The target is a RbsD or FucU transport protein from an unclassified Pseudarthrobacter, and the sequence shown may be one domain of it.

Target sequence: MIRGEIKHPGVLAALAGAGHGSKIIITDAHYPVATAIRQGAPVIRLALVAGQPSVPFIAQRIVSNVPIESAELPKVPDEHLPADVHTELQGILGDTPVKWISRDELYERGRSEDIALCIVSGDTRRFGNLILTVGVLRDE

Starting binder sequence: HLSLKTIIKIINILAIAVKKLEKKVKKAGKNKKLESNLEQAQQLLKDARKIVKYAKKSKNPEKYIERLEKRLKAIIQFIIRIIKLL

The two are predicted to dock like this:
Amino acid sequence: MIRGEIKHPGVLAALAGAGHGSKIIITDAHYPVATAIRQGAPVIRLALVAGQPSVPFIAQRIVSNVPIESAELPKVPDEHLPADVHTELQGILGDTPVKWISRDELYERGRSEDIALCIVSGDTRRFGNLILTVGVLRDE
Amino acid sequence: HLSLKTIIKIINILAIAVKKLEKKVKKAGKNKKLESNLEQAQQLLKDARKIVKYAKKSKNPEKYIERLEKRLKAIIQFIIRIIKLL
């Protein structure tokens, strides 16, 4: 048993191999993992039931345990209402810089060689896909 | 729960506050944390105004109130963070 909040062996292994500039993508249940994630990236499927675990639940675990320097979130198209999952994620991210990206940019990011880990949530809400860029440890 | 009319008044007040903070953030020079918090507050205001448009057209505007209240709370949190960082 390792001290710390994160217990999942596959997540711990991928995080141990991640360094400055590595990307962690946390997907909703709709994300096309088969075609829009870097081949060879570790893919950890955590969906247990519809809605759970949510993207914000997973994101909080990562942000609390990994130095994160930036985040990317998909824009919501004008014909849709704003996504409540974004409000939740914005609260978790706090001071972390956020870049709003297109759907095409999101898929390009997921295919990037920088992807060190993909975590698939059970979150059935749309537009909740989140990309976190690993930073460096700083003096506190 | 707040009424839609009260929520609209609060959105307008918060928009003025964010506009004043935008000027201060620009004067502070490059600071990624300040710029990010400002951008988040601006995005949340846009989202809130869009939800208000849907609520005004809806037969049941009350179903949008909780979503709006959550965003107002988030905007206030980002405003507080900007003030602390300045």

Every structure and every change in binding described here was computed, and none has been confirmed by measurement.

### Variant 1: Lys9 to Ile, Arg71 to Lys

Two substitutions were made in the binder. Lys9, on helix 1, had no steady contact with the target. Arg71, on helix 3, formed a salt bridge with the target's Asp84 and hydrogen bonds to Thr87 and the backbone of Ala83.

Predicted binding was far weaker, and the parent was kept. Ile9 still touched nothing, while Lys71 held only the hydrogen bond to Thr87. Arg67 nearby also lost its hydrogen bond to the backbone of Pro82. Lysine keeps the positive charge but has fewer hydrogen-bonding groups than arginine, which probably explains much of the loss.

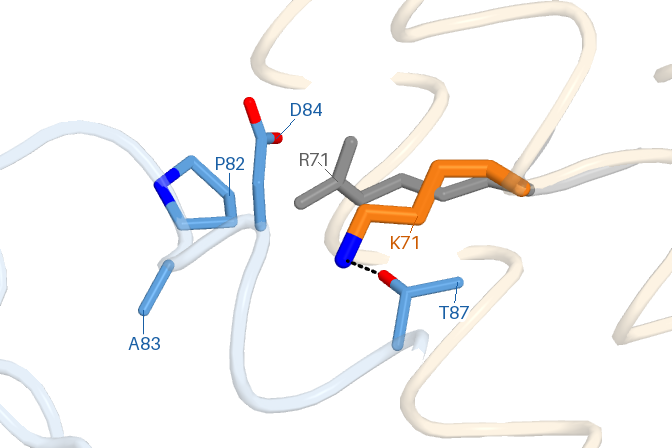
Arg71 to Lys beside target residues Pro82, Ala83, Asp84 and Thr87, with the old side chain gray, the new one orange and the target blue. These views use one predicted model apiece and draw its polar contacts as dashes; the text goes by what most predictions agree on, which may be fewer bonds.

### Variant 2: Asn37 to Lys

Asn37, on helix 2 of the binder, packed against Asp95 in a target loop. The substitution placed a longer, positively charged side chain beside that acid.

The variant was expected to be a weaker binder than the parent, which stayed in place. Lys37 still lay against Asp95 and gained a hydrogen bond to the backbone of Gly94. Elsewhere, Gln43 lost Trp100, Leu44 lost Gln90 and Arg71 lost its hydrogen bond to Thr87. The local gain may not have repaid those losses.

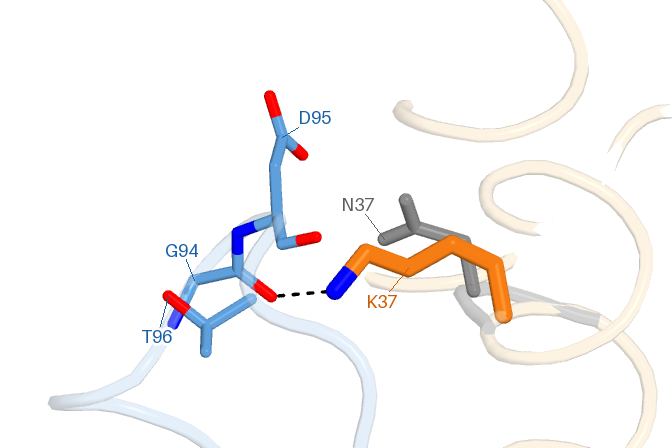
Asn37 to Lys beside target residues Gly94, Asp95 and Thr96.

### Variant 3: Lys33 to Arg, Ile51 to Lys

Both substitutions were on helix 2. Lys33 packed against the target's Asp95, and Ile51 against Pro82. The first kept a positive charge; the second replaced a greasy side chain with a charged one.

Predicted affinity fell sharply, so the parent did not change. The model gave no reliable placement of the altered binder, and its new contacts cannot be read. Lysine is a poor substitute for isoleucine against a proline, a likely contributor, though the pair was not separated.

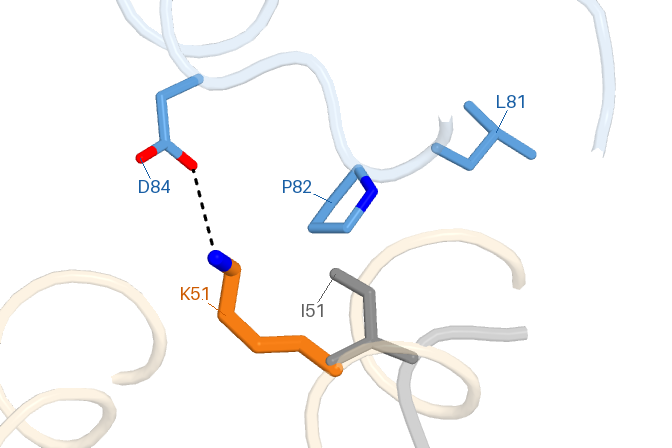
Ile51 to Lys beside target residues Leu81, Pro82 and Asp84.

### Variant 4: Ser36 to Asn, Arg81 to Lys

Ser36, on helix 2, packed against the target's Pro97 and hydrogen-bonded to the backbone of Thr96. Arg81, on helix 3, rested on Gly94. Each was exchanged for a residue of similar character.

The pair was predicted to destabilize the complex, and the parent was retained. Asn36 kept Pro97 but lost the hydrogen bond, and Lys81 moved to Asp95. Lys70 gained a salt bridge with Glu88 and Arg71 packed on Thr87, while Gln43 lost Trp100. The missing Ser36 hydrogen bond may have mattered, but the two substitutions cannot be told apart.

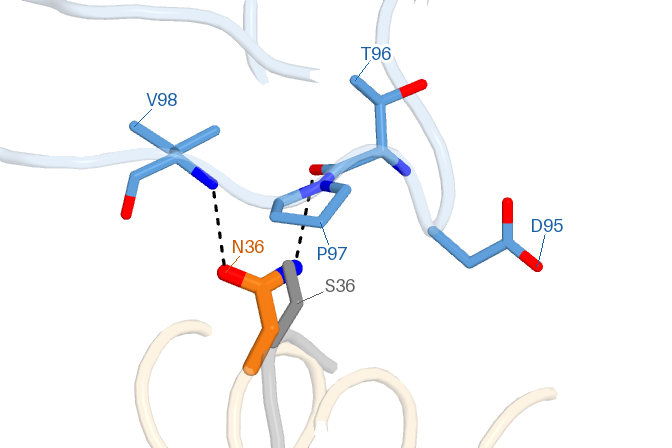
Ser36 to Asn beside target residues Asp95, Thr96, Pro97 and Val98.

### Variant 5: Arg67 to Ser, Leu85 to Arg

On helix 3, Arg67 made a salt bridge with the target's Asp84 and a hydrogen bond to the backbone of Pro82. Leu85, farther along the helix, only grazed Asp95. One substitution removed a positive charge and the other added one.

This variant was expected to be a stronger binder, and it became the new parent. Ser67 kept a hydrogen bond to Asp84, and Arg85 formed a salt bridge with Asp95. Lys70 also gained a salt bridge with Glu88, and Leu44 and Lys70 now packed on Thr87, although Gln43 lost Trp100. Pairing Asp95 with a positive charge plausibly helped, but the share of each substitution is unknown.

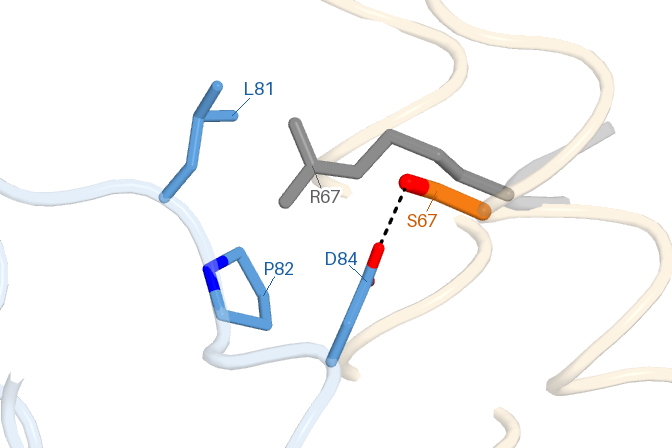
Arg67 to Ser beside target residues Leu81, Pro82 and Asp84.

### Variant 6: Arg71 to Ala

In the new parent, Arg71 formed a salt bridge with the target's Asp84 and hydrogen bonds to Thr87 and the backbones of Pro82 and Ala83. Alanine cut the side chain back to a single methyl group.

Predicted binding was far weaker, and the parent was carried forward unchanged. Ala71 scarcely reached Thr87. Phe78 picked up a contact with Gly94, while Lys70 lost its packing on Thr87. With no other substitution present, the result suggests that the charge and hydrogen bonds of Arg71 were important.

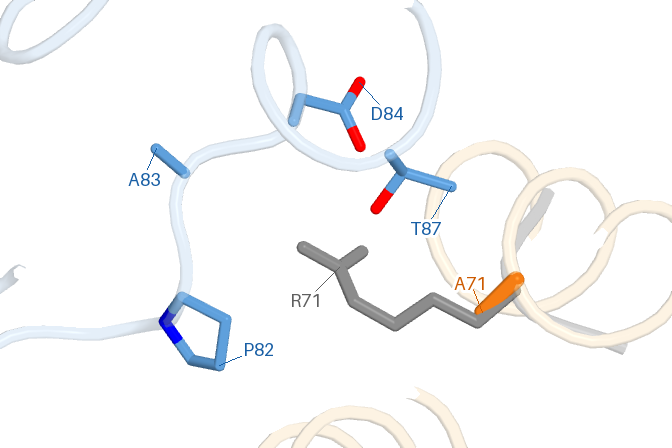
Arg71 to Ala beside target residues Pro82, Ala83, Asp84 and Thr87.

### Variant 7: Ala17 to Ile, Glu35 to Asp, Asn37 to Lys

Ala17 on helix 1 and Glu35 on helix 2 had no steady target contact. Asn37 now hydrogen-bonded to the target's Asp95, and lysine was tried there again, this time alongside the other two substitutions.

Predicted affinity fell a long way, leaving the parent as it was. Lys37 did form a salt bridge with Asp95, and the other two positions remained out of contact. The contacts therefore do not explain the drop, nor do they show which substitution was responsible.

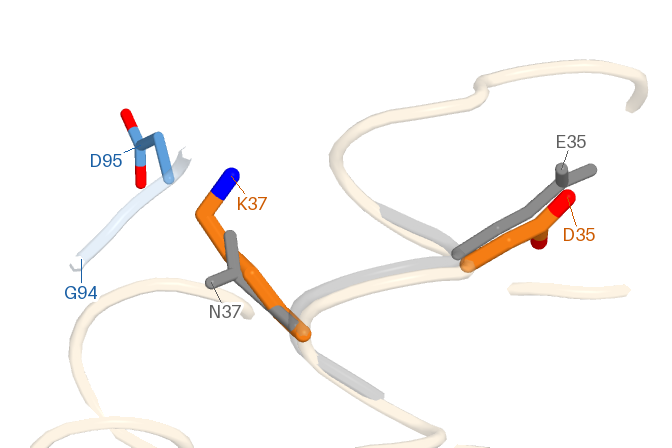
Asn37 to Lys and Glu35 to Asp, with target residues Gly94 and Asp95.

### Variant 8: Lys32 to Glu, Asp47 to Glu, Ile51 to Leu

All three substitutions lay on helix 2. Lys32 had no steady target contact, whereas Asp47 and Ile51 both packed on Pro82. The last two changes kept the character of the side chain; the first reversed its charge.

The trio was predicted to stabilize the complex and became the parent. Glu32 packed on Pro97, and Glu47 and Leu51 stayed on Pro82. Ser36 gained a hydrogen bond to the backbone of Val98, while Arg71 lost the one to the backbone of Pro82. Lys70 no longer sat close to the target's like-charged Arg125, which may have eased some repulsion. No single substitution can be credited.

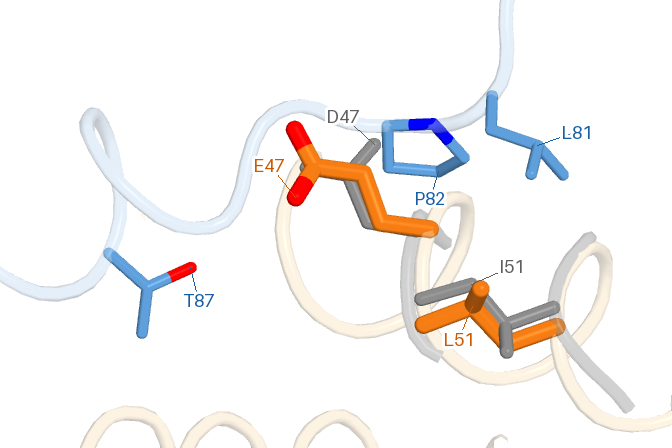
Ile51 to Leu and Asp47 to Glu, with target residues Leu81, Pro82 and Thr87.

### Variant 9: Arg81 to Lys

Arg81 packed on the target's Gly94. Lysine had been tried here before together with a change at Ser36; now it was tested alone.

It was expected to be a weaker binder than the parent, which remained in use. Lys81 packed on the same glycine, so the listed contacts do not account for the decline.

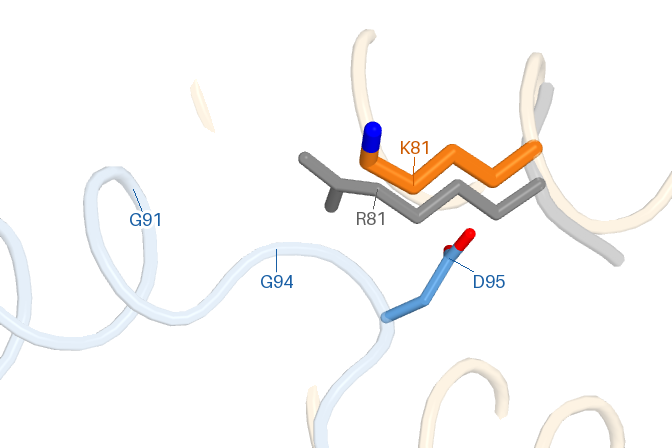
Arg81 to Lys beside target residues Gly91, Gly94 and Asp95.

### Variant 10: Gln40 to Leu, Arg81 to Met, Arg85 to Ala

Gln40, on helix 2, hydrogen-bonded to the target's Gln90 and packed on Val98. Arg81 packed on Gly94, and Arg85 formed a salt bridge with Asp95. All three substitutions removed polar or charged groups.

Predicted binding was much weaker, and the parent held its place. Leu40 packed on Gln90, Met81 on Gly94 and Asp95, and Ala85 on nothing. Lys33 took up a salt bridge with Asp95 and Asn37 packed there, but Glu32 and Ser36 lost their contacts with Pro97, and Ser36 its hydrogen bond to the backbone of Val98. Losing polar partners for Gln90 and Asp95 probably hurt, in proportions that remain unknown.

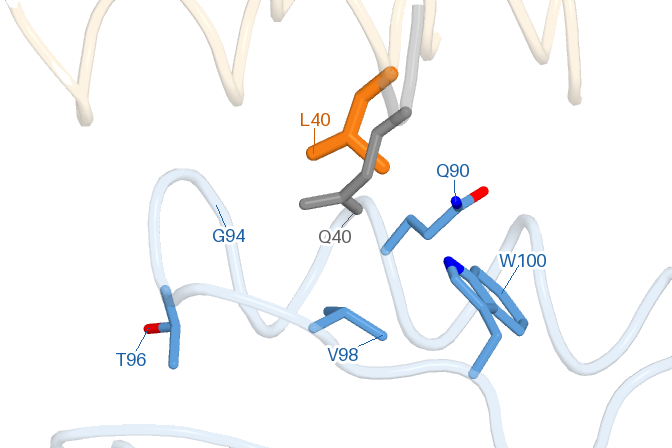
Gln40 to Leu beside target residues Gln90, Gly94, Thr96, Val98 and Trp100.

### Variant 11: Lys33 to Tyr, Leu51 to Ile

Lys33 made only slight contact with the target's Asp95 and Pro97, and Leu51 packed on Pro82. An aromatic ring replaced the lysine, and the leucine reverted to the original isoleucine.

Predicted affinity fell, so neither substitution was carried forward. Tyr33 packed more fully on Asp95 and Pro97, and Ile51 still met Pro82. More contact did not bring a better prediction, and the contacts do not show why.

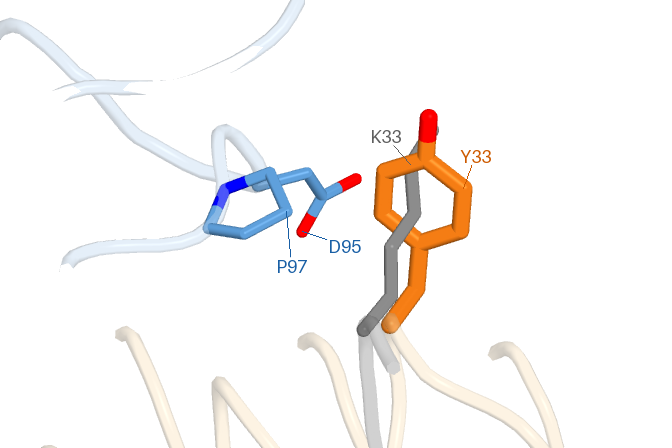
Lys33 to Tyr beside target residues Asp95 and Pro97.

### Variant 12: Ser67 to Tyr

Ser67 hydrogen-bonded to the target's Asp84. Tyrosine also carries a hydroxyl group, but on a much larger aromatic side chain.

The substitution was predicted to destabilize the complex severely, and the parent was kept. Tyr67 packed on Asp84 without the hydrogen bond. Lys70 formed a salt bridge with Asp84, but Lys70 and Arg71 both lost their packing on Thr87. The bulk of tyrosine may have disturbed its neighbors.

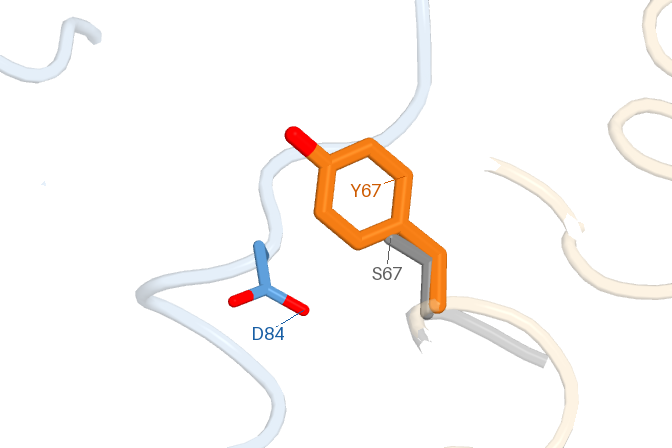
Ser67 to Tyr beside target residue Asp84.

### Variant 13: Gln40 to Trp, Lys70 to Tyr, Arg71 to Val

Gln40 hydrogen-bonded to the target's Gln90 and packed on Val98. Lys70 formed a salt bridge with Glu88 and packed on Thr87, while Arg71 bridged Asp84 and hydrogen-bonded to Thr87 and the backbone of Ala83.

The variant was expected to be a far weaker binder, and the parent stood. The binder settled in a different position on the target: Trp40 met Pro82, Ala83 and Thr87, Tyr70 met Lys75, Trp100 and the backbone of Val76, and Val71 met Trp100. Removing two positive charges near acidic residues may have weakened the original arrangement, but the effects cannot be separated.

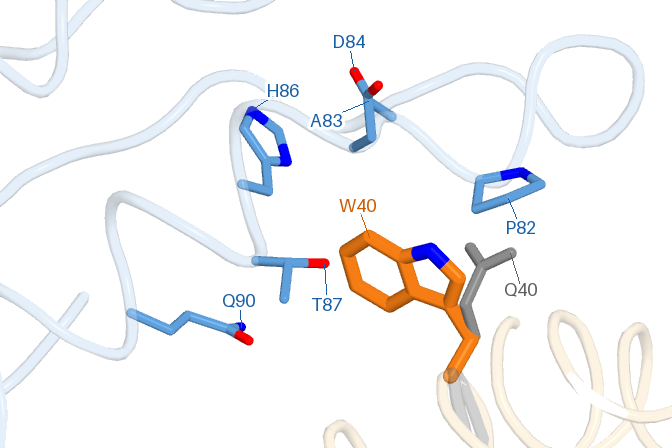
Gln40 to Trp, with the old binder laid onto the new pose, near target residues Pro82, Ala83, Asp84, His86, Thr87 and Gln90.

### Variant 14: Arg81 to Asp

Arg81 packed on the target's Gly94, close to Asp95. This substitution reversed its charge and shortened the side chain.

Predicted binding was weaker, and the parent went forward. Asp81 had no steady contact with the target. A negative charge near Asp95 would be unfavorable, a plausible part of the cause.

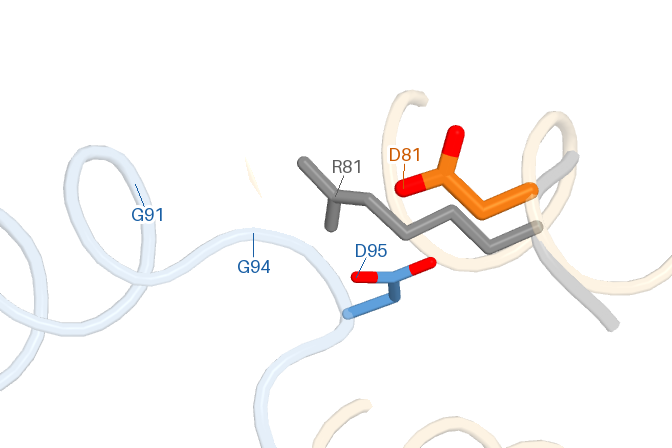
Arg81 to Asp beside target residues Gly91, Gly94 and Asp95.

### Variant 15: Ser67 to Gly, Arg71 to Met

Ser67 hydrogen-bonded to the target's Asp84, which also formed a salt bridge with Arg71. Arg71 made further hydrogen bonds to Thr87 and the backbone of Ala83. Neither replacement side chain could supply such bonds.

Predicted affinity dropped heavily, and the parent was unchanged. The complex could not be modelled with confidence, so no new contacts can be described. Leaving Asp84 without its polar partners is a likely reason, though the two losses came together.

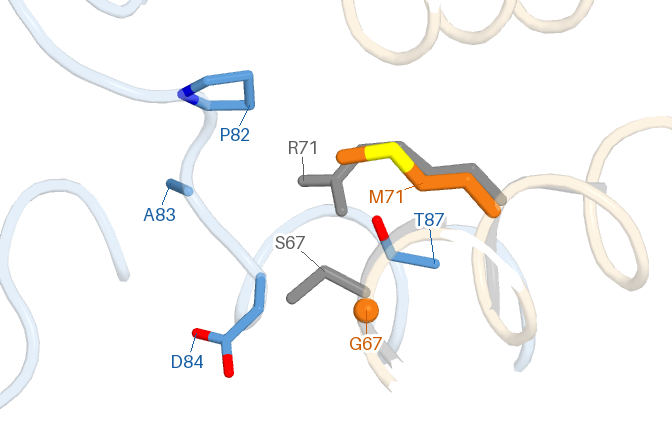
Arg71 to Met and Ser67 to Gly, with target residues Pro82, Ala83, Asp84 and Thr87.

### Variant 16: Ala74 to Leu

Ala74, on helix 3, just brushed the target's Thr87. Leucine offered a larger nonpolar side chain at the same place.

The complex was predicted to be more stable, and this variant became the parent. Leu74 packed on Thr87 and Gln90. In exchange, Leu44 lost its packing on Gln90, and Lys70 lost both Thr87 and its salt bridge with Glu88. The added nonpolar contact probably outweighed those losses.

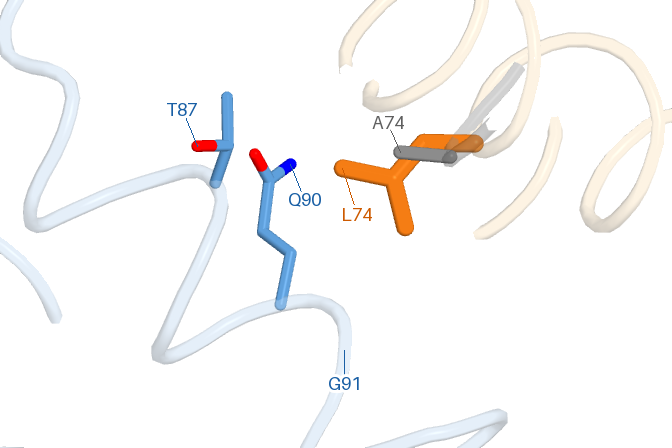
Ala74 to Leu beside target residues Thr87, Gln90 and Gly91.

### Variant 17: Leu44 to Tyr, Lys50 to Asn

Leu44, on helix 2, lightly touched the target's Thr87 and Gln90. Lys50 hydrogen-bonded to the backbones of Asp78 and His80 and packed on Pro82. One substitution added an aromatic ring with a hydroxyl; the other shortened a charged side chain.

Predicted binding was far weaker, and the parent was retained. Tyr44 hydrogen-bonded to Gln90 and the backbone of His86 and packed on Trp100, but Asn50 barely met Asp78 and Pro82. Gln40 turned from Gln90 to Trp100 and the backbone of Val98, and Gln43 lost its hydrogen bond to Gln90. The shorter Asn50 probably could not replace the lysine's loop contacts, though the pair was not separated.

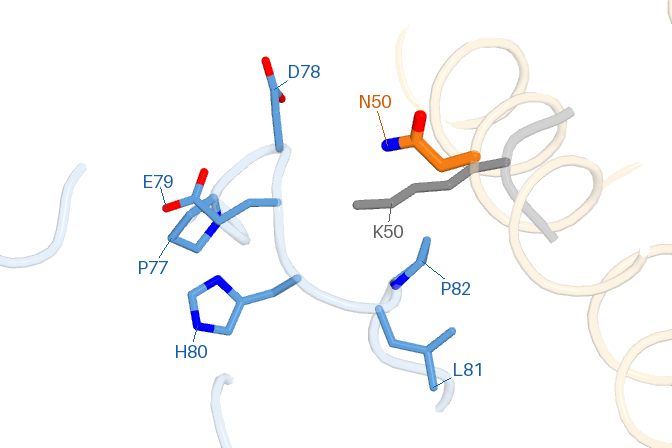
Lys50 to Asn beside target residues Pro77, Asp78, Glu79, His80, Leu81 and Pro82.

### The best design

The best design was the parent produced by Ala74 to Leu, which also carried Arg67 to Ser, Leu85 to Arg, Lys32 to Glu, Asp47 to Glu and Ile51 to Leu. It is predicted to bind far more strongly than the starting binder.

Final binder sequence: HLSLKTIIKIINILAIAVKKLEKKVKKAGKNEKLESNLEQAQQLLKEARKLVKYAKKSKNPEKYIESLEKRLKLIIQFIIRIIKRL

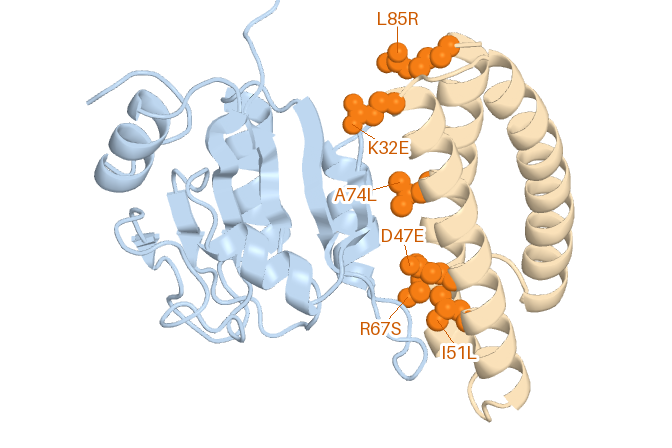
The whole final complex, with the target pale blue, the binder pale orange and the side chains that differ from the start shown as orange spheres.

### What this target wants from a binder

The predictions favor a binder whose helices 2 and 3 share the work. On helix 3, arginine at position 71 is the clearest requirement: it meets Asp84, Thr87 and the backbone of Ala83, and alanine alone was predicted to be very costly. Lysine, valine and methionine also fared badly there, in combinations. Position 67 favors a small polar residue such as serine beside Asp84; tyrosine alone was strongly disfavored. Position 74 favors leucine, which covers Thr87 and Gln90. Arginine is preferred at position 81, where lysine and aspartate each weakened predicted binding alone. Arginine at 85 can pair with Asp95, though its own contribution was never isolated.

On helix 2, a nonpolar residue at position 51 suits Pro82, and lysine at 50 reaches the nearby loop backbone. Glutamine at 40 suits Gln90 and Val98. The evidence for these three comes from combined substitutions, so it is less certain. Asn37 is better left alone: lysine there was unfavorable by itself, even beside acidic Asp95.

What to avoid, then, is stripping the polar partners from Asp84, crowding position 67, or placing a negative charge at position 81. Nor should an added contact be taken as proof of improvement, since several variants gained contacts and were still predicted to bind less well.